Side chains at an antibody interface with a DUF1902 protein

The target, a DUF1902 domain-containing protein from an unclassified Afifella: MTESSTHSIEITADWDPEARVWVAVSEDVPGLVVEARSVDTLVAEIEALIPQLLRANGHHSDAPAGIEYHLTAHVRSTLSAAA

The starting antibody Fv: VH: EVQLVQSGAEVKKPGASVKVSCKASGYISERWKDYWVRQAPGQGLEWIGEISPKNGKTNFNEKFKSRATLTVDTSTSTAYLELSSLRSEDTAVYYCARGRLLRYWGQGTLVTVSS VL: DIQMTQSPSSLSASVGDRVTITCKASQNVNIAVAWFQQKPGKAPKGLIYSANKLKSGVPSRFSGSGSGTDFTLTISSLQPEDFATYYCQQFFSTPWTFGQGTKVEIK

Co-folded model of the target and the binder:
């Protein structure tokens, strides 16, 4: 059995079809909000923000290594005959 | 387009209750909370609380927790704020909002509490 | 509760002026600050999130800066439609709190 000190972070993203952006938030990282038009940009910004926000919340890290996060993306849509 | 339409203005006496509705139309994610914010005349904005339509979980500003009730009816896409034991200082415009960082707002509902 | 204190409470400016509004948090909120614009009789409208990120559809003359406790909203060249009241808001921890507002008036 391997014991790990890795912090697992849950992040959910929803597509906003009106604003045409992904919006990502997390209950595990206070203040984490990202808006982006693509998933690639969303992931890049999330990875940049997590270490910054964790340091501000009193977490000390020698390096960003070992930070695990789960990103779950949600799209809900209705197909229209006119579309 | 996302639209939030609130119920009409209310005039109440001290000690009464008021229930404000907020009906959403357009695309709404079940993970977007319903937020309630008020603004007294000539004053700033004050967060009342929020409710998740997915599971009904609420979070309140402690100032209102004993007097405020938040509910949602997902079948009609309508959220409700009920505020009881009204006082004159509860006179305000009450807003609902949805989406992250309060992207979508209702038009506001004026609640006037006077003798 | 985290208090957000804005400065100034009001200011007068002319079209084309650079306007700066500051917001101070009573404790560290990292970058979890948003800025809103409100015109009389209207609901607030979001401008900036995460201290310096411009929301979709907001003109580029608006910018934000800061982290920790000190935050700034800047309008680089004031336009007629920018005369309004501006609010900062922290979204670091509940209760979500707003600054008292800064009214920007035509000179």
């Amino acid at each position: 059995m391997t014991e790990s000190s890795t912090h697992s972070i849950e992040i959910t993203a929803d597509w906003d079809p009106e604003a045409r952006v992904w919006v990502a938030v997390s209950e595990d990282v206070p203040g984490l909000v990202v808006e982006a038009r693509s998933v690639d940009t969303l992931v890049a910004e999330i990875e940049a923000l997590i270490p910054q926000l964790l340091r501000a919340n009193g977490h000390h890290s020698d390096a960003p290594a070992g930070i695990e996060y789960h990103l779950t993306a949600h799209v809900r849509s209705t197909l229209s005959a006119a579309a | 387009e996302v639209q939030l339409v609130q119920s009409g203005a209310e005039v109440k006496k001290p000690g009464a209750s008021v229930k404000v509705s907020c009906k959403a139309s357009g695309y709404i994610s079940e993970r977007w909370k319903d937020y309630w914010v008020r603004q007294a005349p000539g004053q700033g904005l004050e967060w009342i609380g929020e409710i998740s339509p997915k599971n009904g979980k609420t979070n309140f500003n402690e100032k209102f927790k004993s007097r405020a009730t938040l509910t949602v009816d997902t079948s009609t896409s309508t959220a409700y704020l009920e505020l009881s034991s009204l006082r004159s200082e509860d006179t305000a415009v009450y807003y609902c909002a949805r989406g992250r960082l309060l992207r979508y707002w209702g038009q506001g509902t004026l609640v006037t509490v006077s003798s | 509760d985290i208090q957000m204190t804005q400065s100034p409470s009001s200011l007068s400016a002319s079209v084309g002026d650079r306007v700066t509004i500051t917001c101070k948090a009573s404790q560290n909120v990292n970058i979890a600050v948003a800025w809103f614009q409100q015109k009389p009789g209207k609901a607030p409208k979001g401008l900036i999130y995460s201290a310096n990120k411009l929301k979709s559809g907001v003109p580029s003359r608006f910018s934000g800066s800061g982290s920790g406790t000190d935050f700034t909203l800047t309008i680089s060249s004031l336009q007629p439609e920018d005369f309004a009241t501006y609010y900062c808001q922290q979204f670091f921890s509940t209760p979500w709190t707003f600054g008292q507002g800064t009214k920007v008036e035509i000179k």

The site combines strands bearing Asp14, Asp16, Val23, Val25 and Glu35, loop residues including Glu27, Val33 and Arg76, and a helical stretch from Glu45 to Asn57. Our heavy chain starts with salt bridges to the strands and loops, while the light chain reaches Val33 and the helical face. Antibody residues carry H: or L: and are numbered sequentially along each chain; unprefixed residues are the target's.

Every structure and binding outcome here is computed, and none is measured. We compare each mutant with the incumbent, the best design so far.

1. We begin with H:Tyr27→Asn + L:Ser50→Gly. The tyrosine rests against Pro17 and Arg76, and the serine hydrogen-bonds to the Val33 backbone. The pair is predicted to be tolerated, and the incumbent stays. H:Asn27 keeps Pro17 and bonds to the Arg76 backbone, while L:Gly50 has no lasting contact. The serine's bond may be dispensable, or offset by new contacts such as H:Trp32 bonding to Asp14.

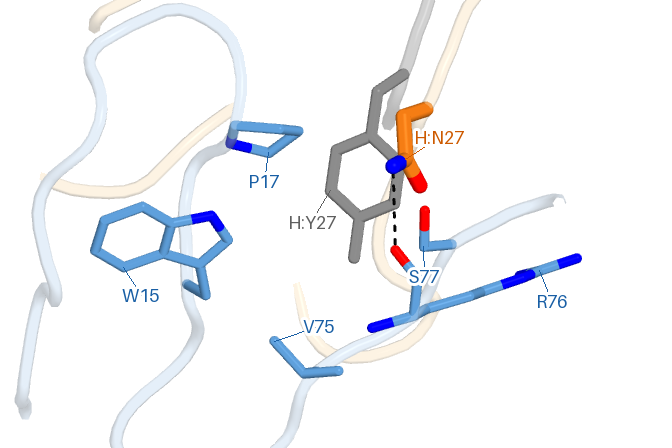
H:Tyr27→Asn near Pro17 and Arg76, with the old side chain gray, the new one orange and target residues blue. The close-ups each come from a single predicted structure, whose polar contacts are dashed; the text goes by what most predictions agree on, which may be fewer bonds.

2. Next comes H:Trp32→Arg + L:Ala32→Trp. The heavy-chain tryptophan lies against Asp16; the alanine just grazes Gly31. Predicted binding is weaker. Yet H:Arg32 forms a salt bridge with Asp16, and L:Trp32 touches Gly31, Leu32, Val33 and Leu53. Meanwhile, L:Asn30 loses its bond to Gln52 and L:Phe91 leaves Gly31, so the bulky indole may be displacing its neighbors.

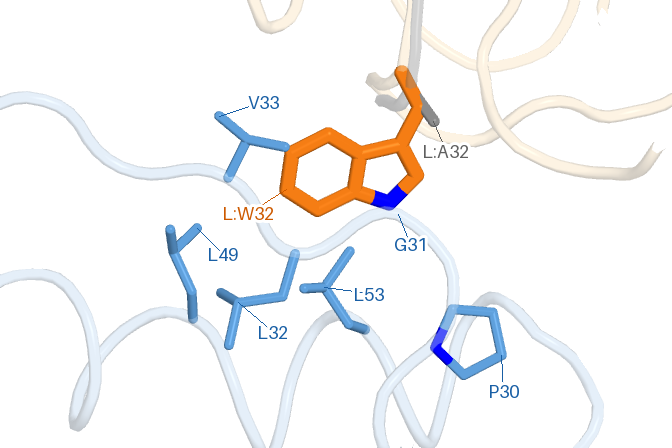
L:Ala32→Trp beside Gly31, Leu32, Val33 and Leu53.

3. In L:Asn30→Gln + L:Ala32→Asp, both replacements fall in CDR-L1. The asparagine bonds to the Gln52 backbone and contacts Leu53 and Ala56, while the alanine skims Gly31. The calculation disfavors this mutant and cannot place it reliably on the target. We have no contacts to interpret, though burying a carboxylate near hydrophobic residues could be costly.

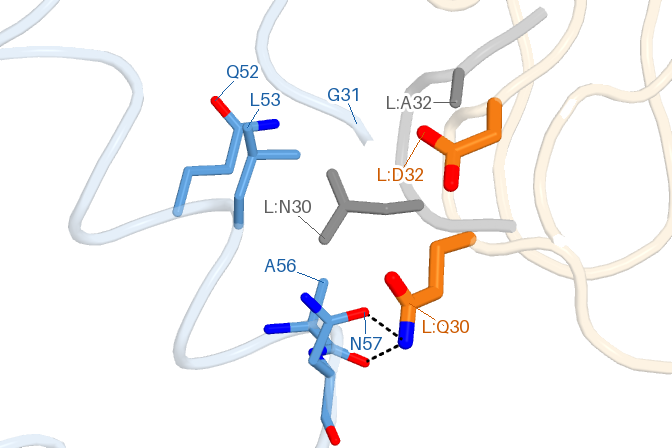
L:Asn30→Gln + L:Ala32→Asp, with Gly31, Gln52, Leu53 and Ala56.

4. H:Tyr27→Glu + H:Trp32→Tyr changes the rings that meet Pro17 and Arg76, and Asp16, respectively. This is predicted to be harmless, without unseating the incumbent. H:Glu27 retains Pro17 and bonds to the Thr78 backbone, and H:Tyr32 hydrogen-bonds to Asp16. Polar contacts apparently can substitute for some aromatic packing here.

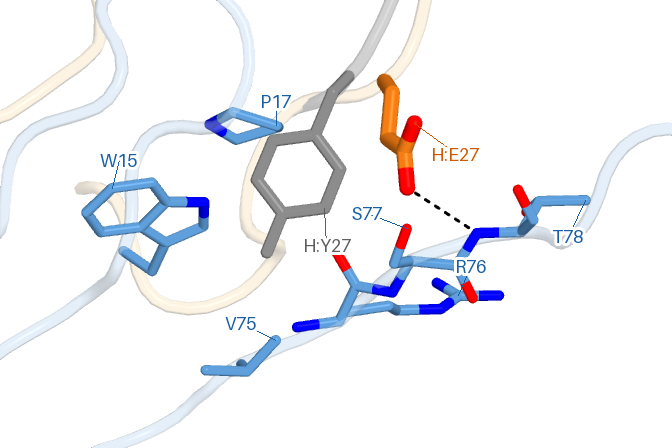
H:Tyr27→Glu near Pro17, Arg76 and Thr78.

5. Now consider H:Arg100→Phe + L:Ile31→Tyr. The CDR-H3 arginine lies across Val23 and Val25, and the isoleucine brushes Leu49, Gln52 and Leu53. The combination is predicted to be damaging. H:Phe100 keeps both valines and adds Asp14, but L:Tyr31 finds no stable contact. Removing a positive charge near acidic residues could be responsible, as could a poorly fitting tyrosine.

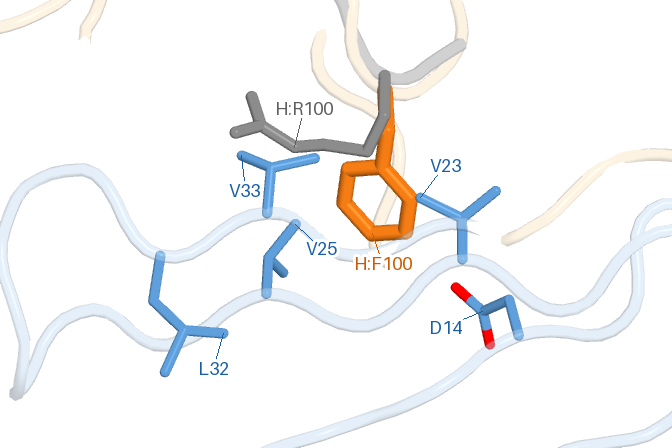
H:Arg100→Phe with Asp14, Val23 and Val25.

6. With L:Asn30→Ser + L:Phe91→Thr, we replace the asparagine that meets Gln52, Leu53 and Ala56, and the CDR-L3 ring covering Gly31 and Val33. Predicted binding is stronger, and this mutant becomes the incumbent. L:Ser30 only skims the helix, and L:Thr91 hardly reaches Gly31. Thinner contacts do not explain the gain; perhaps smaller side chains let the surfaces settle together. We cannot credit either replacement separately.

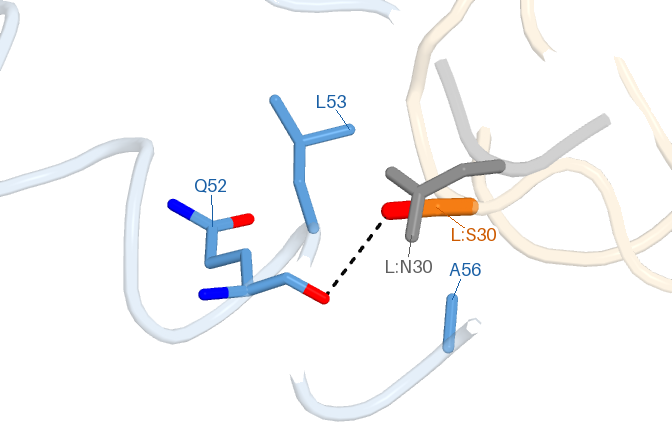
L:Asn30→Ser facing Gln52, Leu53 and Ala56.

7. On that background comes H:Arg103→Leu + L:Ser50→Glu. The CDR-H3 arginine contacts Ala19 and forms a salt bridge with Glu35; the serine bonds to the Val33 backbone. These replacements are predicted to be harmful. L:Glu50 preserves the backbone bond, but H:Leu103 merely brushes Val23 and Glu35. H:Val2 also stops packing against Glu18, and H:Tyr104 against Asp16. Removing a positive charge and adding a negative one probably suits this acidic surface badly.

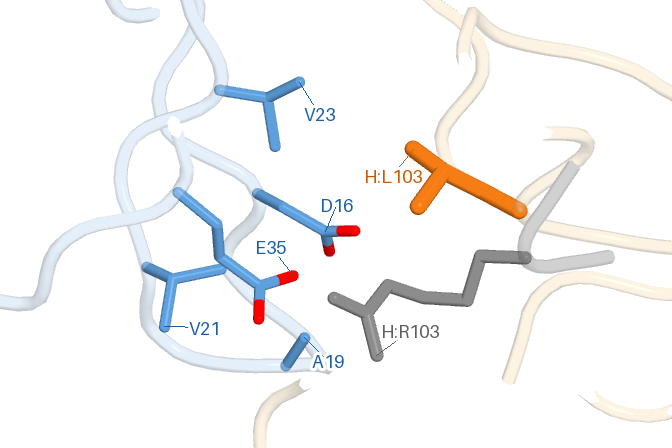
H:Arg103→Leu among Asp16, Ala19, Val23 and Glu35.

8. H:Glu30→Tyr replaces the CDR-H1 residue that forms a salt bridge with Arg76. Predicted binding is essentially unchanged, so we keep the glutamate. The tyrosine scarcely touches Arg76, while H:Leu101 picks up Val23. This bridge seems to contribute little, perhaps because water competes for its charges.

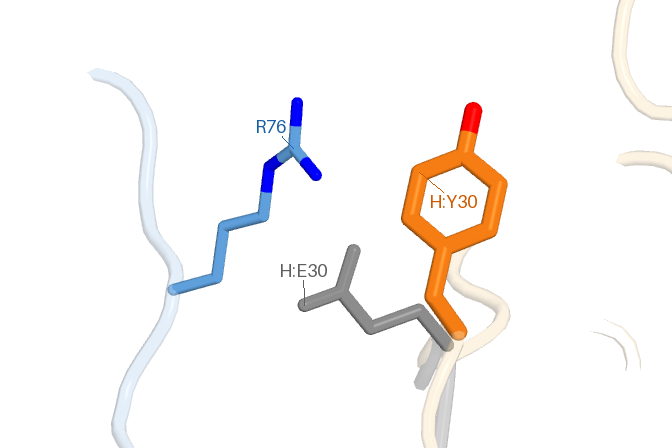
H:Glu30→Tyr beside Arg76.

9. We turn to L:Phe92→Met, where the ring sits against Ala56 and Asn57. The replacement is predicted to be advantageous, giving us a new incumbent. Methionine keeps Ala56 and trades polar Asn57 for hydrophobic Leu53. Its flexible chain plausibly follows this surface better than a rigid ring, and as the only change it earns the credit.

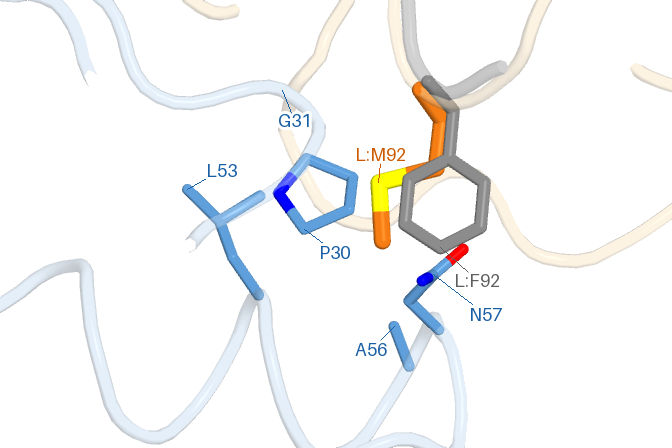
L:Phe92→Met near Leu53, Ala56 and Asn57.

10. H:Arg31→Tyr + H:Arg100→Lys alters two arginines. The first lies against Asp14 and His74, with a salt bridge to Asp14; the second now covers Val25 and Val33. Predicted binding comes out weaker. H:Tyr31 keeps the packing but loses the bridge. H:Lys100 bridges to Asp14 instead, bonds to the Thr12 backbone and touches Val23 and Val25. Supplying that charge from another position appears insufficient, though either replacement could be at fault.

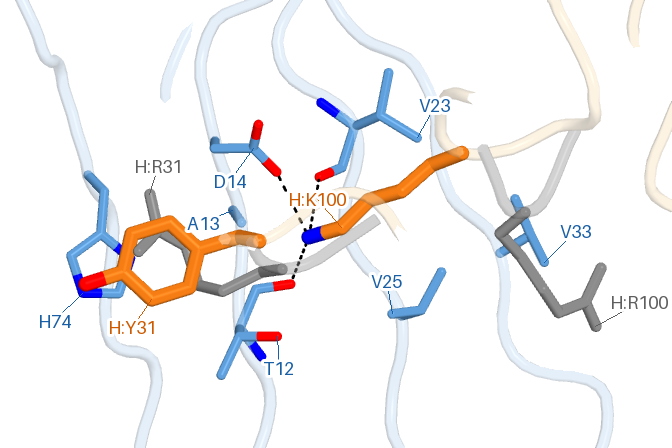
H:Arg31→Tyr + H:Arg100→Lys around Thr12, Asp14, Val25 and His74.

11. H:Tyr27→Ser takes away the ring lying on Pro17 and Arg76. The calculation is indifferent, and the incumbent stands. Serine holds only Pro17. Elsewhere, H:Trp32 gains Asp14, and H:Glu50 comes near the like-charged Glu27. Packing against Arg76 from this position appears optional.

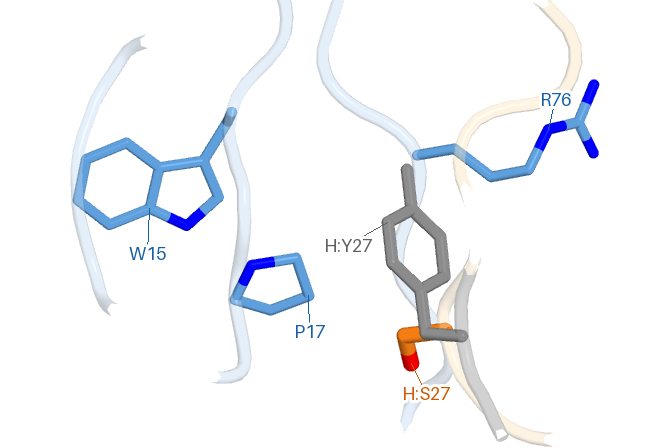
H:Tyr27→Ser with Pro17 and Arg76.

12. H:Tyr27→Phe removes just the hydroxyl from that same ring against Pro17 and Arg76. This is predicted to be tolerated, and we retain tyrosine. Phenylalanine preserves both contacts. Asparagine, glutamate, serine and phenylalanine all reach Pro17, suggesting that this position asks little of its side chain.

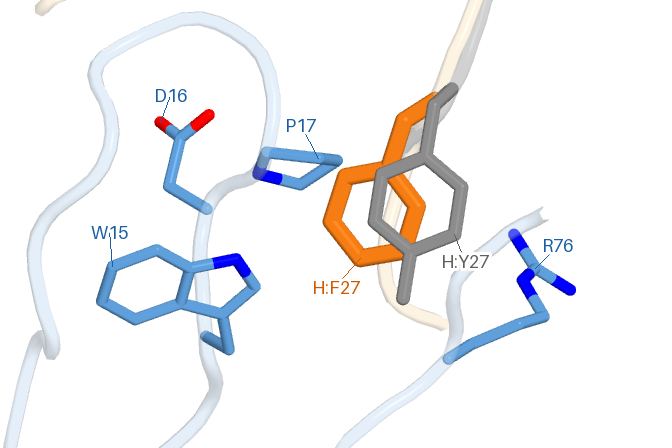
H:Tyr27→Phe next to Pro17 and Arg76.

13. Back on the light chain, we have L:Ile31→Val + L:Lys55→Leu. In the incumbent, the isoleucine presses on Leu49 and Leu53, and the CDR-L2 lysine hardly meets Glu35. The pair is predicted to be helpful and is carried forward. L:Val31 contacts Gln52, while L:Leu55 remains marginal to Glu35. H:Leu101 gains Val23, and L:Ala32 now packs against Gly31. A slightly closer seating may explain this, but the two contributions cannot be separated.

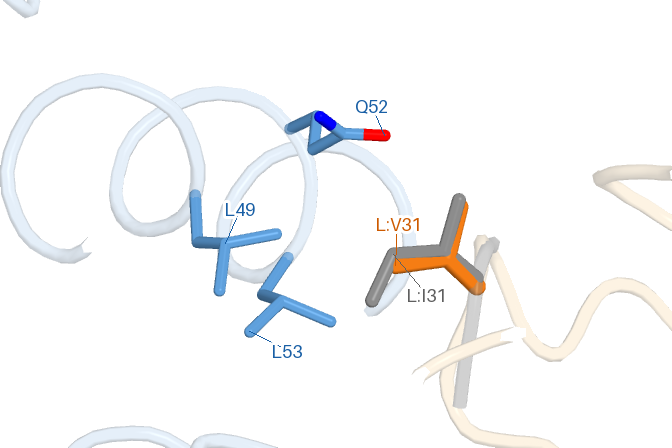
L:Ile31→Val facing Leu49, Gln52 and Leu53.

14. H:Ser52→Asn + L:Thr94→Leu changes residues in CDR-H2 and CDR-L3 that have no persistent target contact. Predicted binding stays about level, and neither is adopted. The new side chains also fail to engage the target, which probably accounts for the result.

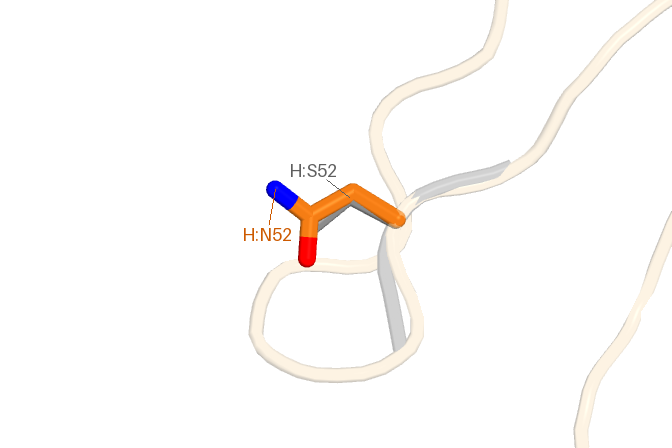
H:Ser52→Asn, with no target residue close enough to draw.

15. Next is L:Thr91→Tyr + L:Met92→Val. The threonine grazes Gly31, and the methionine now rests on Pro30. This mutant is disfavored by the calculation. L:Tyr91 packs against Gly31, and the L:Val92 backbone bonds to Asn57. The heavy chain's contacts shift too: H:Arg100 trades Val25 for Val23 and a bridge to Asp16, and packing on Glu18 and Arg76 is lost. Restoring a ring or shortening the methionine may disturb how the whole antibody sits.

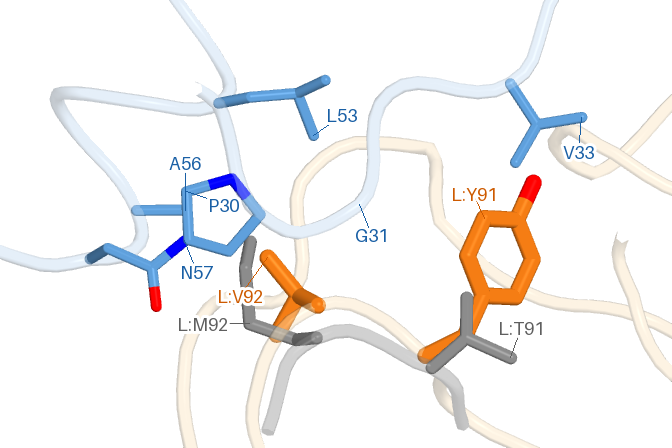
L:Thr91→Tyr + L:Met92→Val near Pro30, Gly31 and Asn57.

16. In H:Arg31→Tyr + L:Ser30→Tyr, the arginine contacts His74 and bridges to Asp14, while the serine lightly touches Gln52, Leu53 and Ala56. The outcome is weaker predicted binding. H:Tyr31 retains only His74. L:Tyr30 spreads over Gln52, Arg55 and Ala56, but L:Ala32 loses Gly31. Both mutants with H:Tyr31 fare worse, which points toward the lost bridge, although added light-chain bulk may also matter.

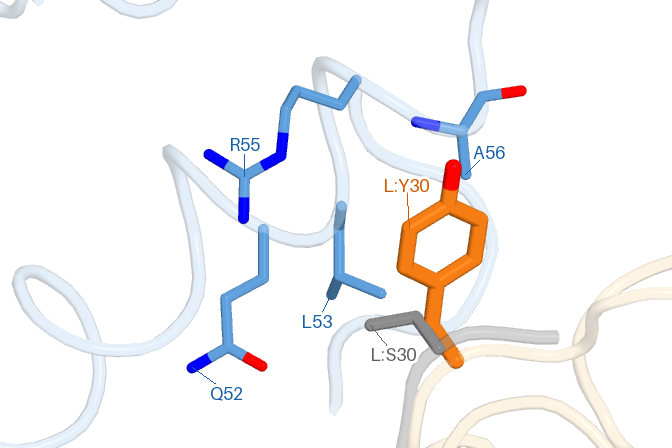
L:Ser30→Tyr against Gln52, Arg55 and Ala56.

17. H:Ser52→Asn now appears alone, at a position without regular target contact. It is predicted to be harmless, and the incumbent remains. Asparagine makes no lasting contact either, so this position seems to lie outside the interface.

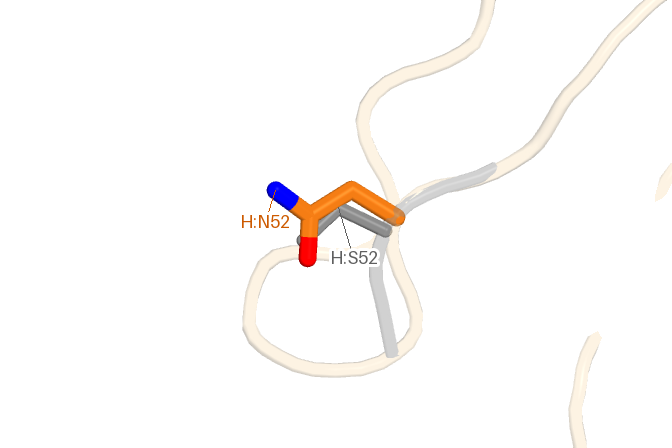
H:Ser52→Asn alone, with no target residue within drawing range.

The best design overall is mutant 13, carrying L:Asn30→Ser + L:Ile31→Val + L:Lys55→Leu + L:Phe91→Thr + L:Phe92→Met. Its predicted binding is far stronger than that of the starting antibody, and its interface is modelled with confidence.

Its sequences are: VH: EVQLVQSGAEVKKPGASVKVSCKASGYISERWKDYWVRQAPGQGLEWIGEISPKNGKTNFNEKFKSRATLTVDTSTSTAYLELSSLRSEDTAVYYCARGRLLRYWGQGTLVTVSS VL: DIQMTQSPSSLSASVGDRVTITCKASQNVSVAVAWFQQKPGKAPKGLIYSANKLLSGVPSRFSGSGSGTDFTLTISSLQPEDFATYYCQQTMSTPWTFGQGTKVEIK

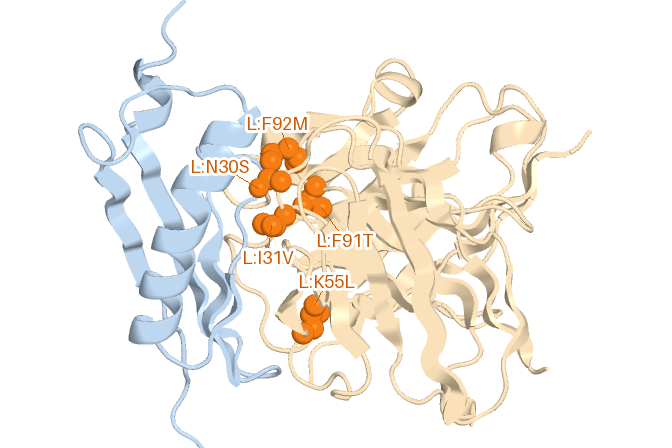
The final complex, with the target pale blue, the antibody pale orange and side chains differing from the start as orange spheres.

So what does this target want? The predictions favor positive charge against its acidic residues: H:Arg31 at Asp14, and H:Arg103 at Asp16 and Glu35. They also favor keeping H:Arg100 across Val25 and Val33. H:Leu101 and L:Tyr49 cover Val33, and H:Lys33 and L:Lys53 pair with Glu27 and Glu45, although these four go untested. H:Tyr27 and H:Glu30 are forgiving.

Toward Gly31 and the helix, the predictions favor compact side chains, namely L:Ser30, L:Val31, L:Ala32 and L:Thr91, alongside flexible, hydrophobic L:Met92; L:Leu55 comes along with the valine. They disfavor mutants that give up those heavy-chain arginines, put large rings at those compact positions, or add acid at L:32 or L:50. Most of that evidence comes from paired replacements, so we can trust the pattern more than any single assignment.